# Editing a nanobody against a Staphylococcus phage protein

A binder at this site on a Staphylococcus phage protein must cover greasy and aromatic side chains while accommodating the charges and backbone groups beside them. Burying the former is generally favorable, whereas burying the latter without a partner is costly. All structures and outcomes here are computed, not measured.

Target sequence: MSNQDLFDELEKKSYKLEDIFTKEEIKKYKAEDQLRAGKTQYVETGKDTATLYLSSAYTKTIAALGAGAISVISALTGGLVGAGVGGFLGSIAASNIDTSKGIYIKLKTKKNAAGEYVLTGEKWGYQ

Starting nanobody: DVQLVESGGGLVQPGGSLRLSCAASESISGNGAMAWYRQGPGEQRELVAVIFSWGPTNYADSVKGRFTISRDNAKNMVYLLMSNLRPEDTAVYYCNRFLGDPWGQGTQVTVSS

Predicted structure:
């Protein structure tokens, strides 16, 4: 889930990248995608727990869109990160976050009413 | 670095079946969720299926009931069994860790009469 994947999904949803990022930030984030130590990853931490690491590009998106960022992240995660995280993203955005830093979100796996496994947010922090 | 090599693609008629394979160069047994993705002509890459390291699976709505993801941790293999294939399943299929980077070359699946 690269920074370019984020940009492509934002444009698909009719957001303008220049409303969220400077030209220099866009260039930086595209260059960041070429590094082995990508800042965005999903790491299982237990049977039903995981940590989602998000680059600072995602932090800026959450700050700009608030809970609206959930539609973007849900699309990029195939719906696994969905409504159970959306209000959590709104809370993150309201926390006056430092958008120069990536974040992590501690996630727990739960079954929804349809019996499908989805991820819900429990806490967050800076990377 | 883990290398992932996809295989098993090909040309198949509508209604047919294929099994895709993903061979990992290193152990995947405790390392997290694995996934299959696909990218059709002129389309963005989309998630098809996920298998968590502890067993549960999720599927995109477009393939639910037709595709089955499985893993064999002893062999470092991930599989995608595709049944009742349709022309819209035509794509390059990729294996990766869930939300992982970078991408392999993938394996082409073409569903055509």
């Amino acid at each position: 889930m690269s920074n370019q994947d984020l940009f492509d999904e934002l444009e698909k949803k009719s957001y303008k990248l220049e409303d969220i990022f400077t030209k220099e930030e866009i260039k930086k984030y595209k260059a960041e995608d070429q590094l082995r130590a990508g800042k965005t990853q999903y790491v299982e931490t237990g049977k039903d727990t995981a940590t989602l690491y998000l680059s600072s590009a995602y932090t800026k998106t959450i700050a700009a869109l608030g809970a609206g960022a959930i539609s973007v992240i849900s699309a990029l995660t195939g719906g696994l990160v969905g409504a159970g995280v959306g209000g959590f993203l709104g809370s993150i955005a309201a926390s006056n976050i430092d958008t120069s830093k990536g974040i992590y979100i501690k996630l727990k796996t739960k079954k929804n009413a349809a019996g499908e496994y989805v991820l819900t947010g429990e806490k967050w922090g800076y990377q | 670095d883990v290398q992932l090599v996809e295989s098993g693609g090909g040309l198949v008629q509508p209604g047919g079946s294929l099994r895709l394979s993903c061979a990992a160069s290193e152990s995947i047994s405790g390392n997290g969720a694995m996934a299959w993705y696909r990218q059709g002509p002129g389309e963005q890459r989309e998630l098809v299926a996920v298998i968590f390291s502890w067993g549960p699976t999720n599927y995109a709505d477009s393939v639910k009931g037709r595709f089955t993801i499985s893993r064999d941790n002893a062999k470092n293999m991930v599989y995608l069994l595709m049944s009742n294939l349709r022309p819209e399943d035509t794509a390059v299929y990729y294996c990766n860790r869930f939300l992982g980077d970078p991408w392999g070359q993938g394996t082409q699946v073409t569903v055509s009469s």

Numbering is sequential along each chain rather than by an antibody scheme. Each trial edits the incumbent, the best nanobody so far, and is compared with it.

## Arg97Lys

Arg97, in the binder's CDR3 loop, has no steady contact with the target. The edit is predicted to be harmless but no help, and the incumbent stays. Lysine finds no partner either, and keeping the positive charge probably limits the effect, although binder Phe52 and Phe98 lose some packing.

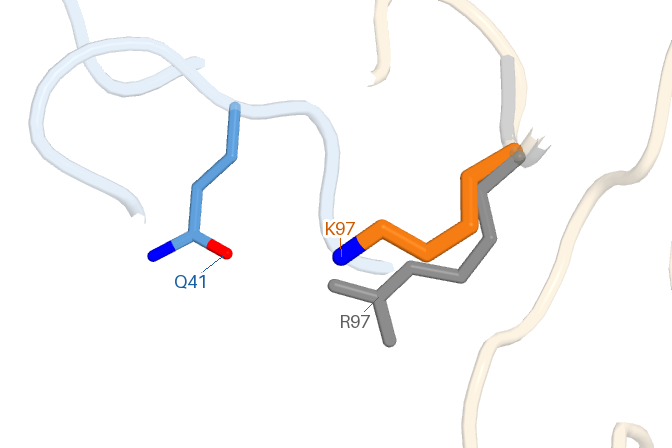
Arg97Lys near target Gln41, with the old side chain gray, the new one orange and target residues blue. Here and below, any dashes link polar atoms that lie close in one sampled model; some don't hold up in repeat predictions, and the text doesn't count them.

## Trp54Lys + Asp101Tyr

In CDR2, Trp54 packs against target Lys47, Asp48 and Thr109 and hydrogen-bonds to the Lys47 backbone. Asp101 in CDR3 bonds to the backbone of target Met1, close to the like charge of Asp5. The pair underperforms badly in silico. Lys54 only grazes the target, and Tyr101 packs on target Ser2 and Asp33 without the old bond. Losing the broad indole ring may outweigh any relief from repulsion, but the edits are not separated.

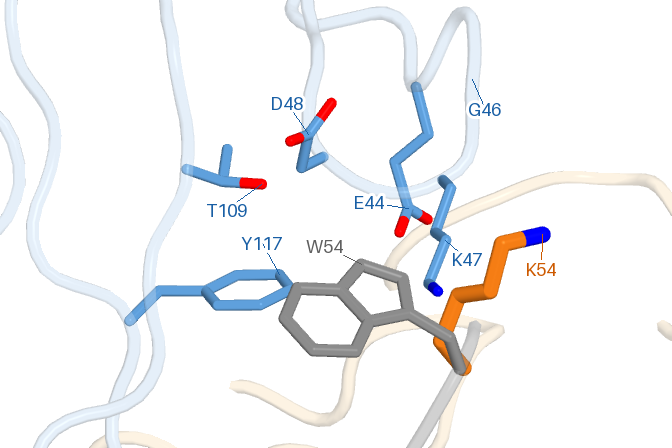
Trp54Lys with target Glu44, Gly46, Lys47, Asp48, Thr109 and Tyr117.

## Gly32Thr

Gly32 in CDR1 lightly brushes target Glu44. The prediction is essentially unchanged, so glycine stays. Threonine makes the same marginal contact, suggesting room for a small side chain but little for it to do.

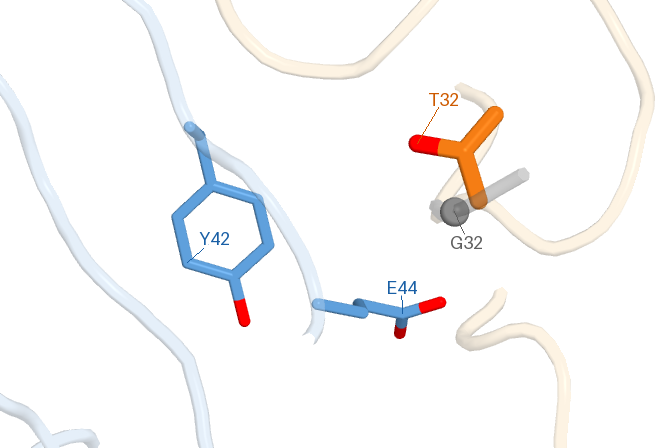
Gly32Thr beside target Tyr42 and Glu44.

## Phe52Leu + Ser53Val

Both positions lie in CDR2: Phe52 rests on target Leu80, and Ser53 hydrogen-bonds to target Glu44 through backbone and side chain. This variant is predicted to bind much worse. Leu52 packs on Glu44 instead, Val53 keeps only the backbone bond, and binder Asn58 loses its bond to target Tyr117. Replacing a hydroxyl with hydrocarbon beside a carboxylate is a plausible cost.

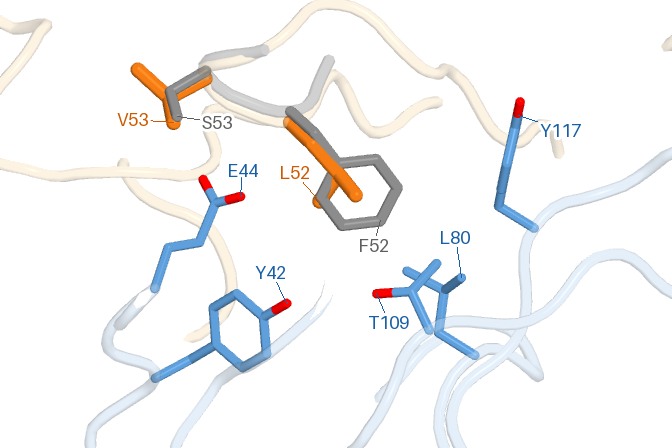
Phe52Leu + Ser53Val with target Tyr42, Glu44, Leu80, Thr109 and Tyr117.

## Phe98Leu

The ring of Phe98 in CDR3 lies against target Tyr42, Thr77 and Leu80. Leucine comes out behind in the prediction. It no longer reaches Thr77, and binder Val50 and Asn58 lose their packing on Leu80. The smaller side chain apparently underfills this patch.

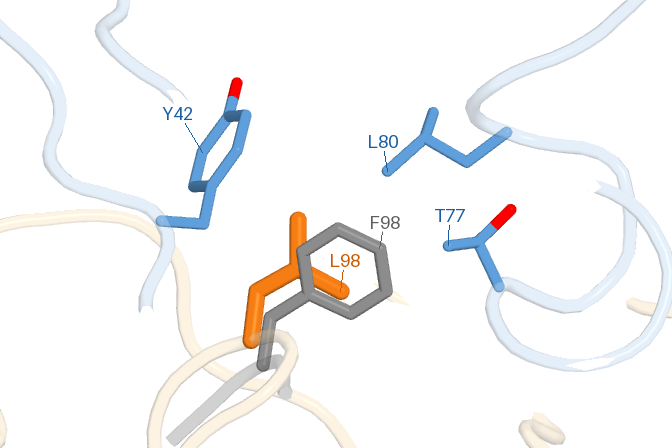
Phe98Leu against target Tyr42, Thr77 and Leu80.

## Trp54Ile + Pro56Val

Trp54 spans target Lys47, Asp48 and Thr109, while its CDR2 neighbor Pro56 packs on target Tyr117. Together the edits are expected to hurt. Val56 preserves the Tyr117 contact, but Ile54 packs only on Lys47 and cannot replace the indole's hydrogen bond. This points to position 54 without isolating it.

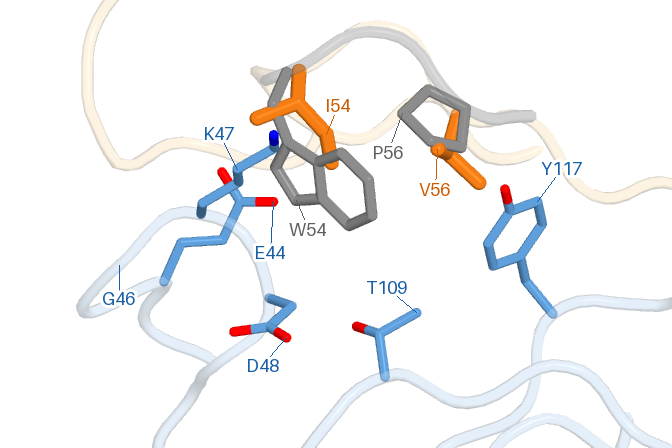
Trp54Ile + Pro56Val with target Glu44, Gly46, Lys47, Asp48, Thr109 and Tyr117.

## Phe98Pro

The incumbent's Phe98 covers target Tyr42, Thr77 and Leu80. With proline, the design underperforms in silico. Thr77 is again out of reach, and although some packing appears elsewhere, binder Asp1 loses its salt bridge to target Arg36 and Asp101 its bond to target Met1. Like leucine, proline seems too small, and it may also reshape the loop.

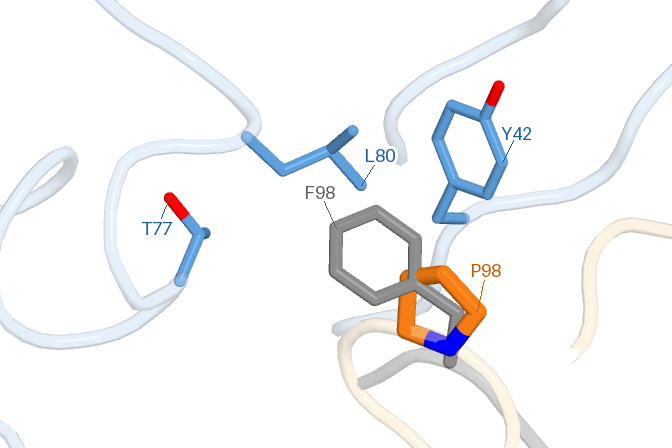
Phe98Pro against target Tyr42, Thr77 and Leu80.

## Ala33Thr + Pro56Gly + Asp101Glu

Ala33 in CDR1 packs on target Tyr42 and bonds through its backbone to Glu44. Pro56 sits on target Tyr117, and Asp101 bonds to the target Met1 backbone. The combination is predicted to bind better and becomes the incumbent.

Thr33 keeps the Tyr42 contact while adding packing and a side-chain hydrogen bond to Glu44. Gly56 makes little contact, and binder Trp54 trades target Asp48 for Tyr117. Glu101 bonds to the backbone of target Ser2, still near Asp5. Threonine's methyl and hydroxyl suit an aromatic ring beside an acid, but no edit can be credited alone.

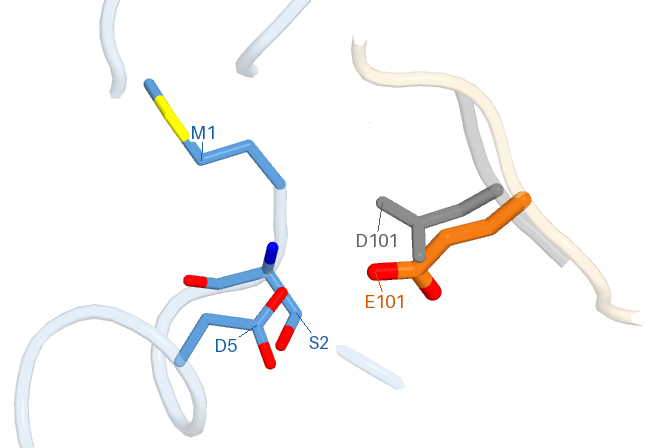
Asp101Glu with target Met1, Ser2 and Asp5.

## Ser53Ile

Ser53 holds target Glu44 through both its hydroxyl and its backbone. The edit is predicted to be harmful. Ile53 loses these bonds and merely skims target Lys47, while binder Thr33 comes off target Tyr42. As valine hinted, a branched hydrocarbon seems a poor substitute for a small hydrogen-bond donor here.

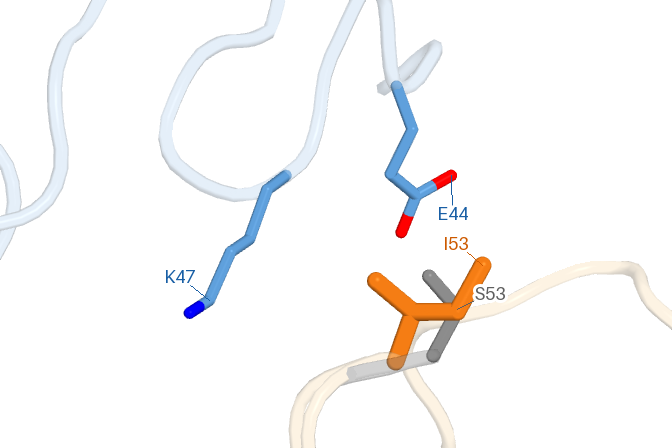
Ser53Ile with target Glu44 and Lys47.

## Gly32Phe + Thr57Ser + Leu99Asn

Gly32 and CDR2's Thr57 only graze target Glu44 and Tyr117, respectively. Leu99 in CDR3 packs on target Met1, Tyr42 and Thr77 and pairs backbones with Met1. The variant falls far behind in the prediction. No reliable pose emerges, so new contacts cannot be assigned. A polar amide in leucine's greasy seat is one suspect, and the added bulk at position 32 is another.

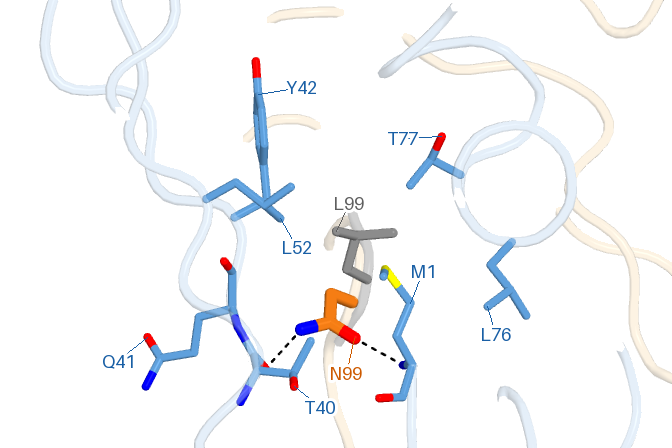
Leu99Asn with target Met1, Thr40, Gln41, Tyr42, Leu52, Leu76 and Thr77.

## Asn31Gly + Thr33Val + Phe52Leu

Asn31 in CDR1 brushes target Glu44, Thr33 bonds to that acid and packs on it and Tyr42, and Phe52 rests on target Leu80. These edits are expected to hurt considerably. Gly31 stays marginal, Val33 packs like threonine but lacks its hydrogen bond, and Leu52 leaves Leu80. Glu44 again loses a hydroxyl partner, though Phe52Leu, shared with an earlier large loss, could also be responsible.

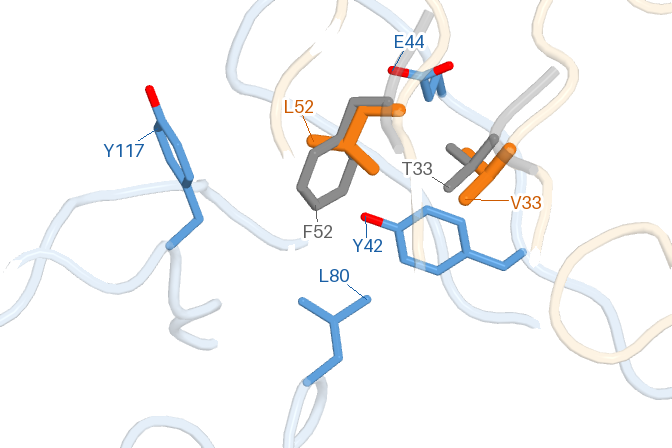
Thr33Val + Phe52Leu with target Tyr42, Glu44, Leu80 and Tyr117.

## Gly100Pro

Gly100 in CDR3 makes only glancing contact with target Met1. Proline underperforms by a wide margin in silico. It forms a backbone hydrogen bond with Met1, but binder Leu99 loses its own and gains packing on target Gln41. The rigid ring probably forces a less favorable loop shape, so even a residue with little contact can matter.

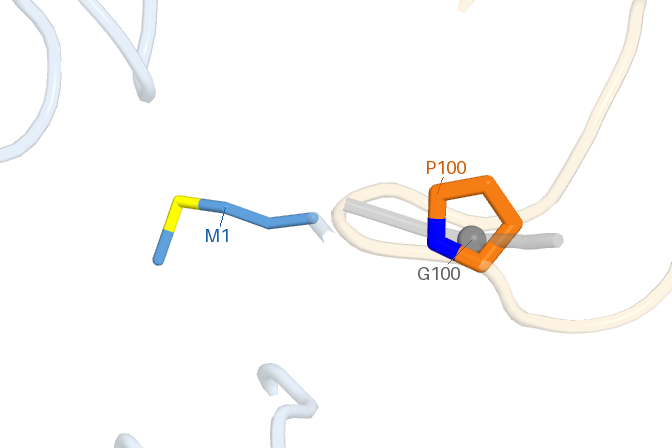
Gly100Pro beside target Met1.

## Thr57Ala + Phe98Tyr

Thr57 lies at the edge of target Tyr117, and Phe98 covers target Tyr42, Thr77 and Leu80. The pair comes out ahead in the prediction and is carried forward. Ala57 remains peripheral. Tyr98 keeps the ring's packing and adds a hydrogen bond to the Thr77 backbone, although binder Asn58 slips off Leu80. The new bond is the likelier source of the gain, but it is not tested alone.

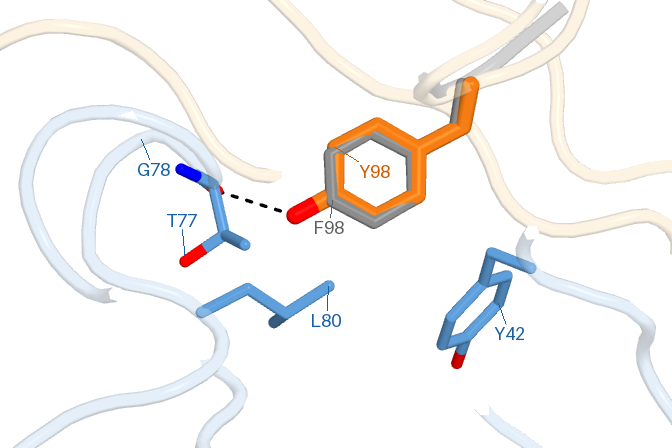
Phe98Tyr with target Tyr42, Thr77, Gly78 and Leu80.

## Phe52Arg

In this incumbent, Phe52 packs on target Leu80 and Tyr117. Arginine outperforms it in silico, giving a new incumbent. Arg52 keeps only the Tyr117 contact, while binder Val50 packs on Leu80, framework Gln44 bonds to target Lys12, and framework Asp61 is no longer close to the like charge of target Glu116.

Arginine's flat, charged tip can suit an aromatic neighbor, but its own contacts do not explain the gain. Leaving Leu80 is evidently tolerable, so that alone is unlikely to account for the Leu52 results.

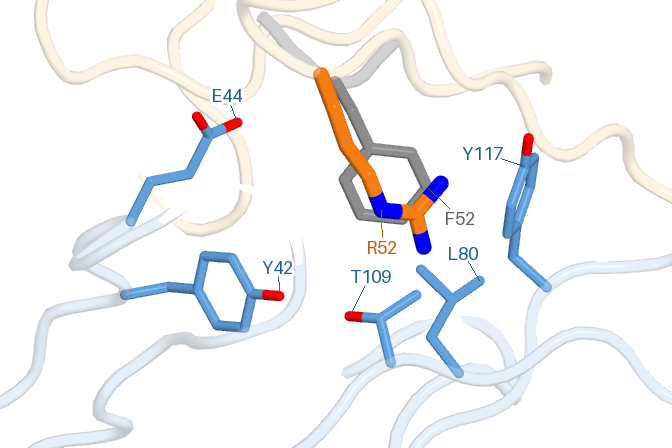
Phe52Arg with target Tyr42, Glu44, Leu80, Thr109 and Tyr117.

## Val50Thr + Leu99Glu

Val50 in CDR2 packs on target Leu80, and Leu99 sits among target Met1, Tyr42 and Thr77. Predicted binding is far worse, and the model cannot place the binder with confidence. Both edits put polar groups into hydrophobic contacts, where burying the glutamate's charge would be especially costly.

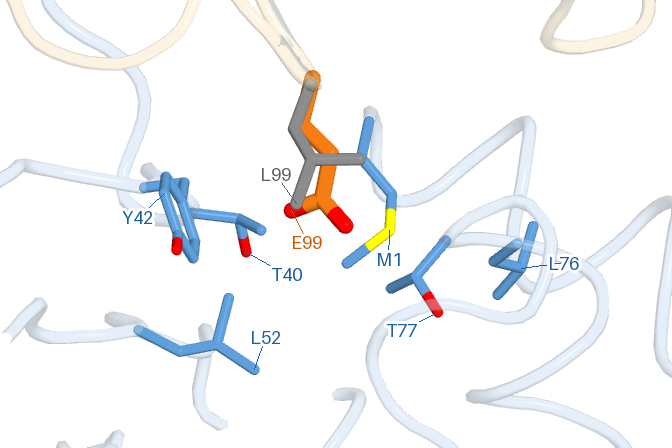
Leu99Glu, laid onto the earlier design's pose, with target Met1, Thr40, Tyr42, Leu52, Leu76 and Thr77.

## Ser53Met + Gly56Pro + Tyr98Phe

Ser53 bonds to target Glu44, Gly56 brushes target Tyr117, and Tyr98 packs on target Tyr42, Thr77 and Leu80 while bonding to the Thr77 backbone. The set is predicted to be very harmful. Pro56 regains packing on Tyr117, but Met53 gives up the Glu44 bonds and Phe98 the Thr77 bond. Binder Gln44 and Glu101 lose their hydrogen bonds too. Restored packing apparently cannot offset these polar losses.

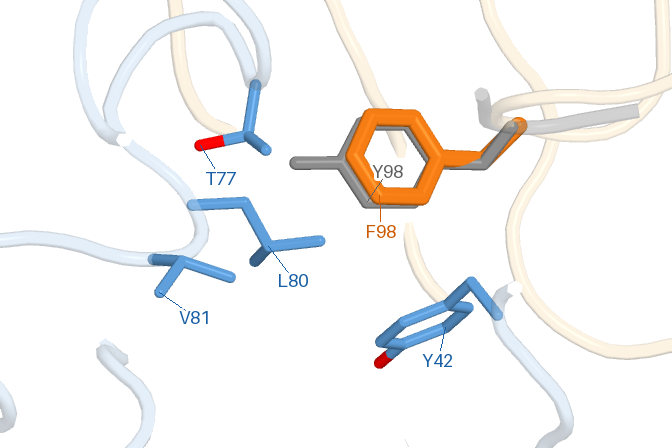
Tyr98Phe with target Tyr42, Thr77, Leu80 and Val81.

## Gly32Tyr + Tyr98Leu + Gly100Phe

Gly32 and Gly100 lightly touch target Glu44 and Met1, respectively, while Tyr98 occupies the target's Tyr42, Thr77 and Leu80 patch. The variant underperforms heavily in silico. Neither new ring finds a firm contact, and Leu98 loses both packing and bonding to Thr77. That fits the earlier leucine result, and replacing the glycines may add loop strain.

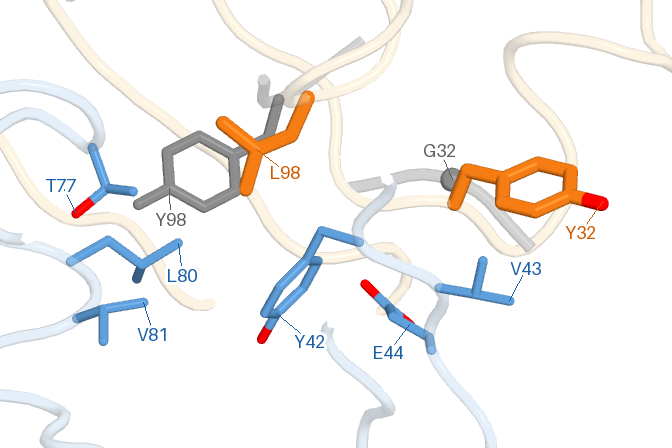
Tyr98Leu + Gly32Tyr with target Tyr42, Val43, Glu44, Thr77, Leu80 and Val81.

## Asn31His + Val50Ser + Leu99Trp

Asn31 now pairs backbones with target Glu44, Val50 packs on target Leu80, and Leu99 contacts target Met1, Tyr42 and Thr77. The design is predicted to bind much worse. It has no dependable pose from which to read contacts. Tryptophan may be too large for leucine's place and serine too small and polar for valine's, but the causes cannot be separated.

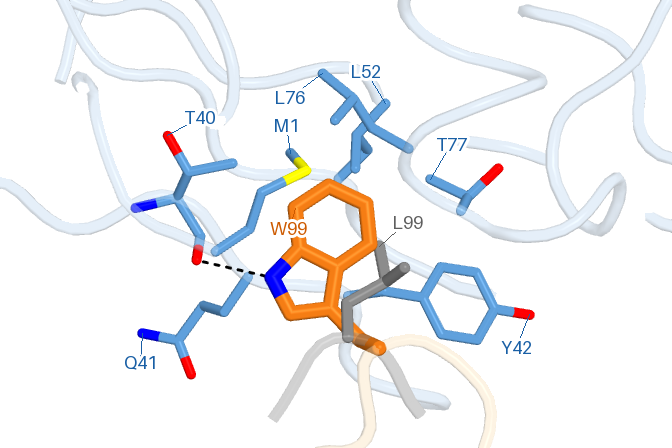
Leu99Trp with target Met1, Thr40, Gln41, Tyr42, Leu52, Leu76 and Thr77.

## Asn31Gly + Leu99Asp

Asn31 and Leu99 make backbone hydrogen bonds to target Glu44 and Met1, respectively, and Leu99 also packs on Met1, Tyr42 and Thr77. These edits are expected to hurt severely. The pose is again uncertain. A short, charged side chain is poorly suited to this greasy site, though the more flexible Gly31 may contribute.

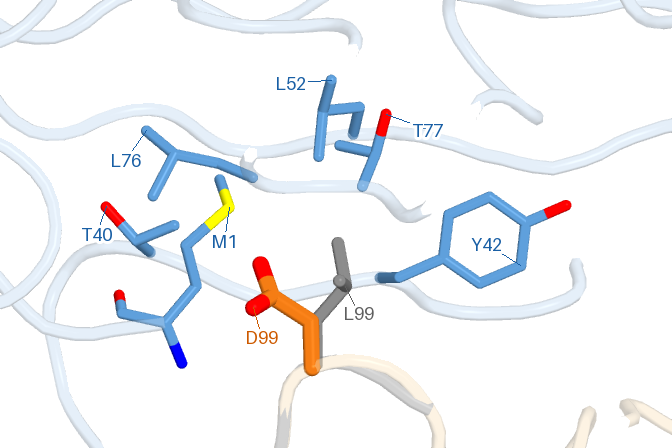
Leu99Asp, laid onto the earlier design's pose, with target Met1, Thr40, Tyr42, Leu52, Leu76 and Thr77.

## The final design and what the target favors

The best design carries Ala33Thr + Phe52Arg + Pro56Gly + Thr57Ala + Phe98Tyr + Asp101Glu. It is predicted to bind far better than the starting nanobody, with a confidently modeled interface.

Final sequence: DVQLVESGGGLVQPGGSLRLSCAASESISGNGTMAWYRQGPGEQRELVAVIRSWGGANYADSVKGRFTISRDNAKNMVYLLMSNLRPEDTAVYYCNRYLGEPWGQGTQVTVSS

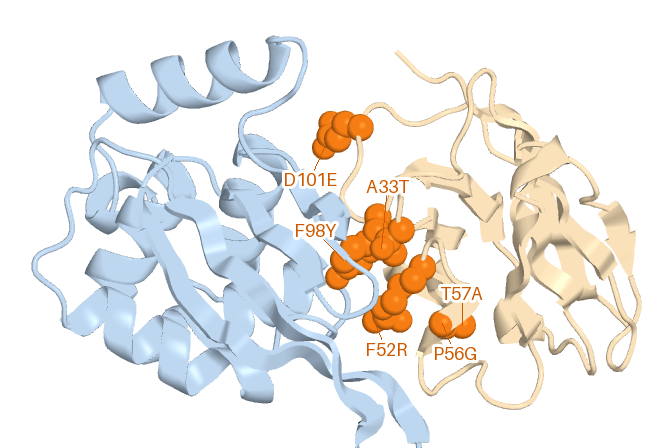
The final complex, with the target pale blue, the binder pale orange and side chains that differ from the start as orange spheres.

The predictions favor close hydrophobic packing on the target's Met1, Tyr42, Thr77 and Leu80. Binder position 98 does best with an aromatic ring, probably tyrosine for its bond to the Thr77 backbone. Leucine at 99 and valine at 50 complete this patch. Every variant replacing Leu99 loses a reliable pose, although each carries other edits too.

Around target Glu44, the predictions favor small hydroxyl-bearing side chains, serine at binder position 53 and probably threonine at 33. Binder Trp54 provides a broad ring and a hydrogen bond at target Lys47, and arginine is preferred at 52, beside target Tyr117. Framework salt bridges, from Asp1 to target Arg36 and from Lys64 to target Glu116, persist but are never edited.

The predictions argue against smaller side chains at binder position 98, hydrophobic replacements at 53 and proline at 100. With less certainty, they also disfavor polar, charged or oversized residues at 99, polar ones at 50, leucine at 52 and loss of the ring at 54.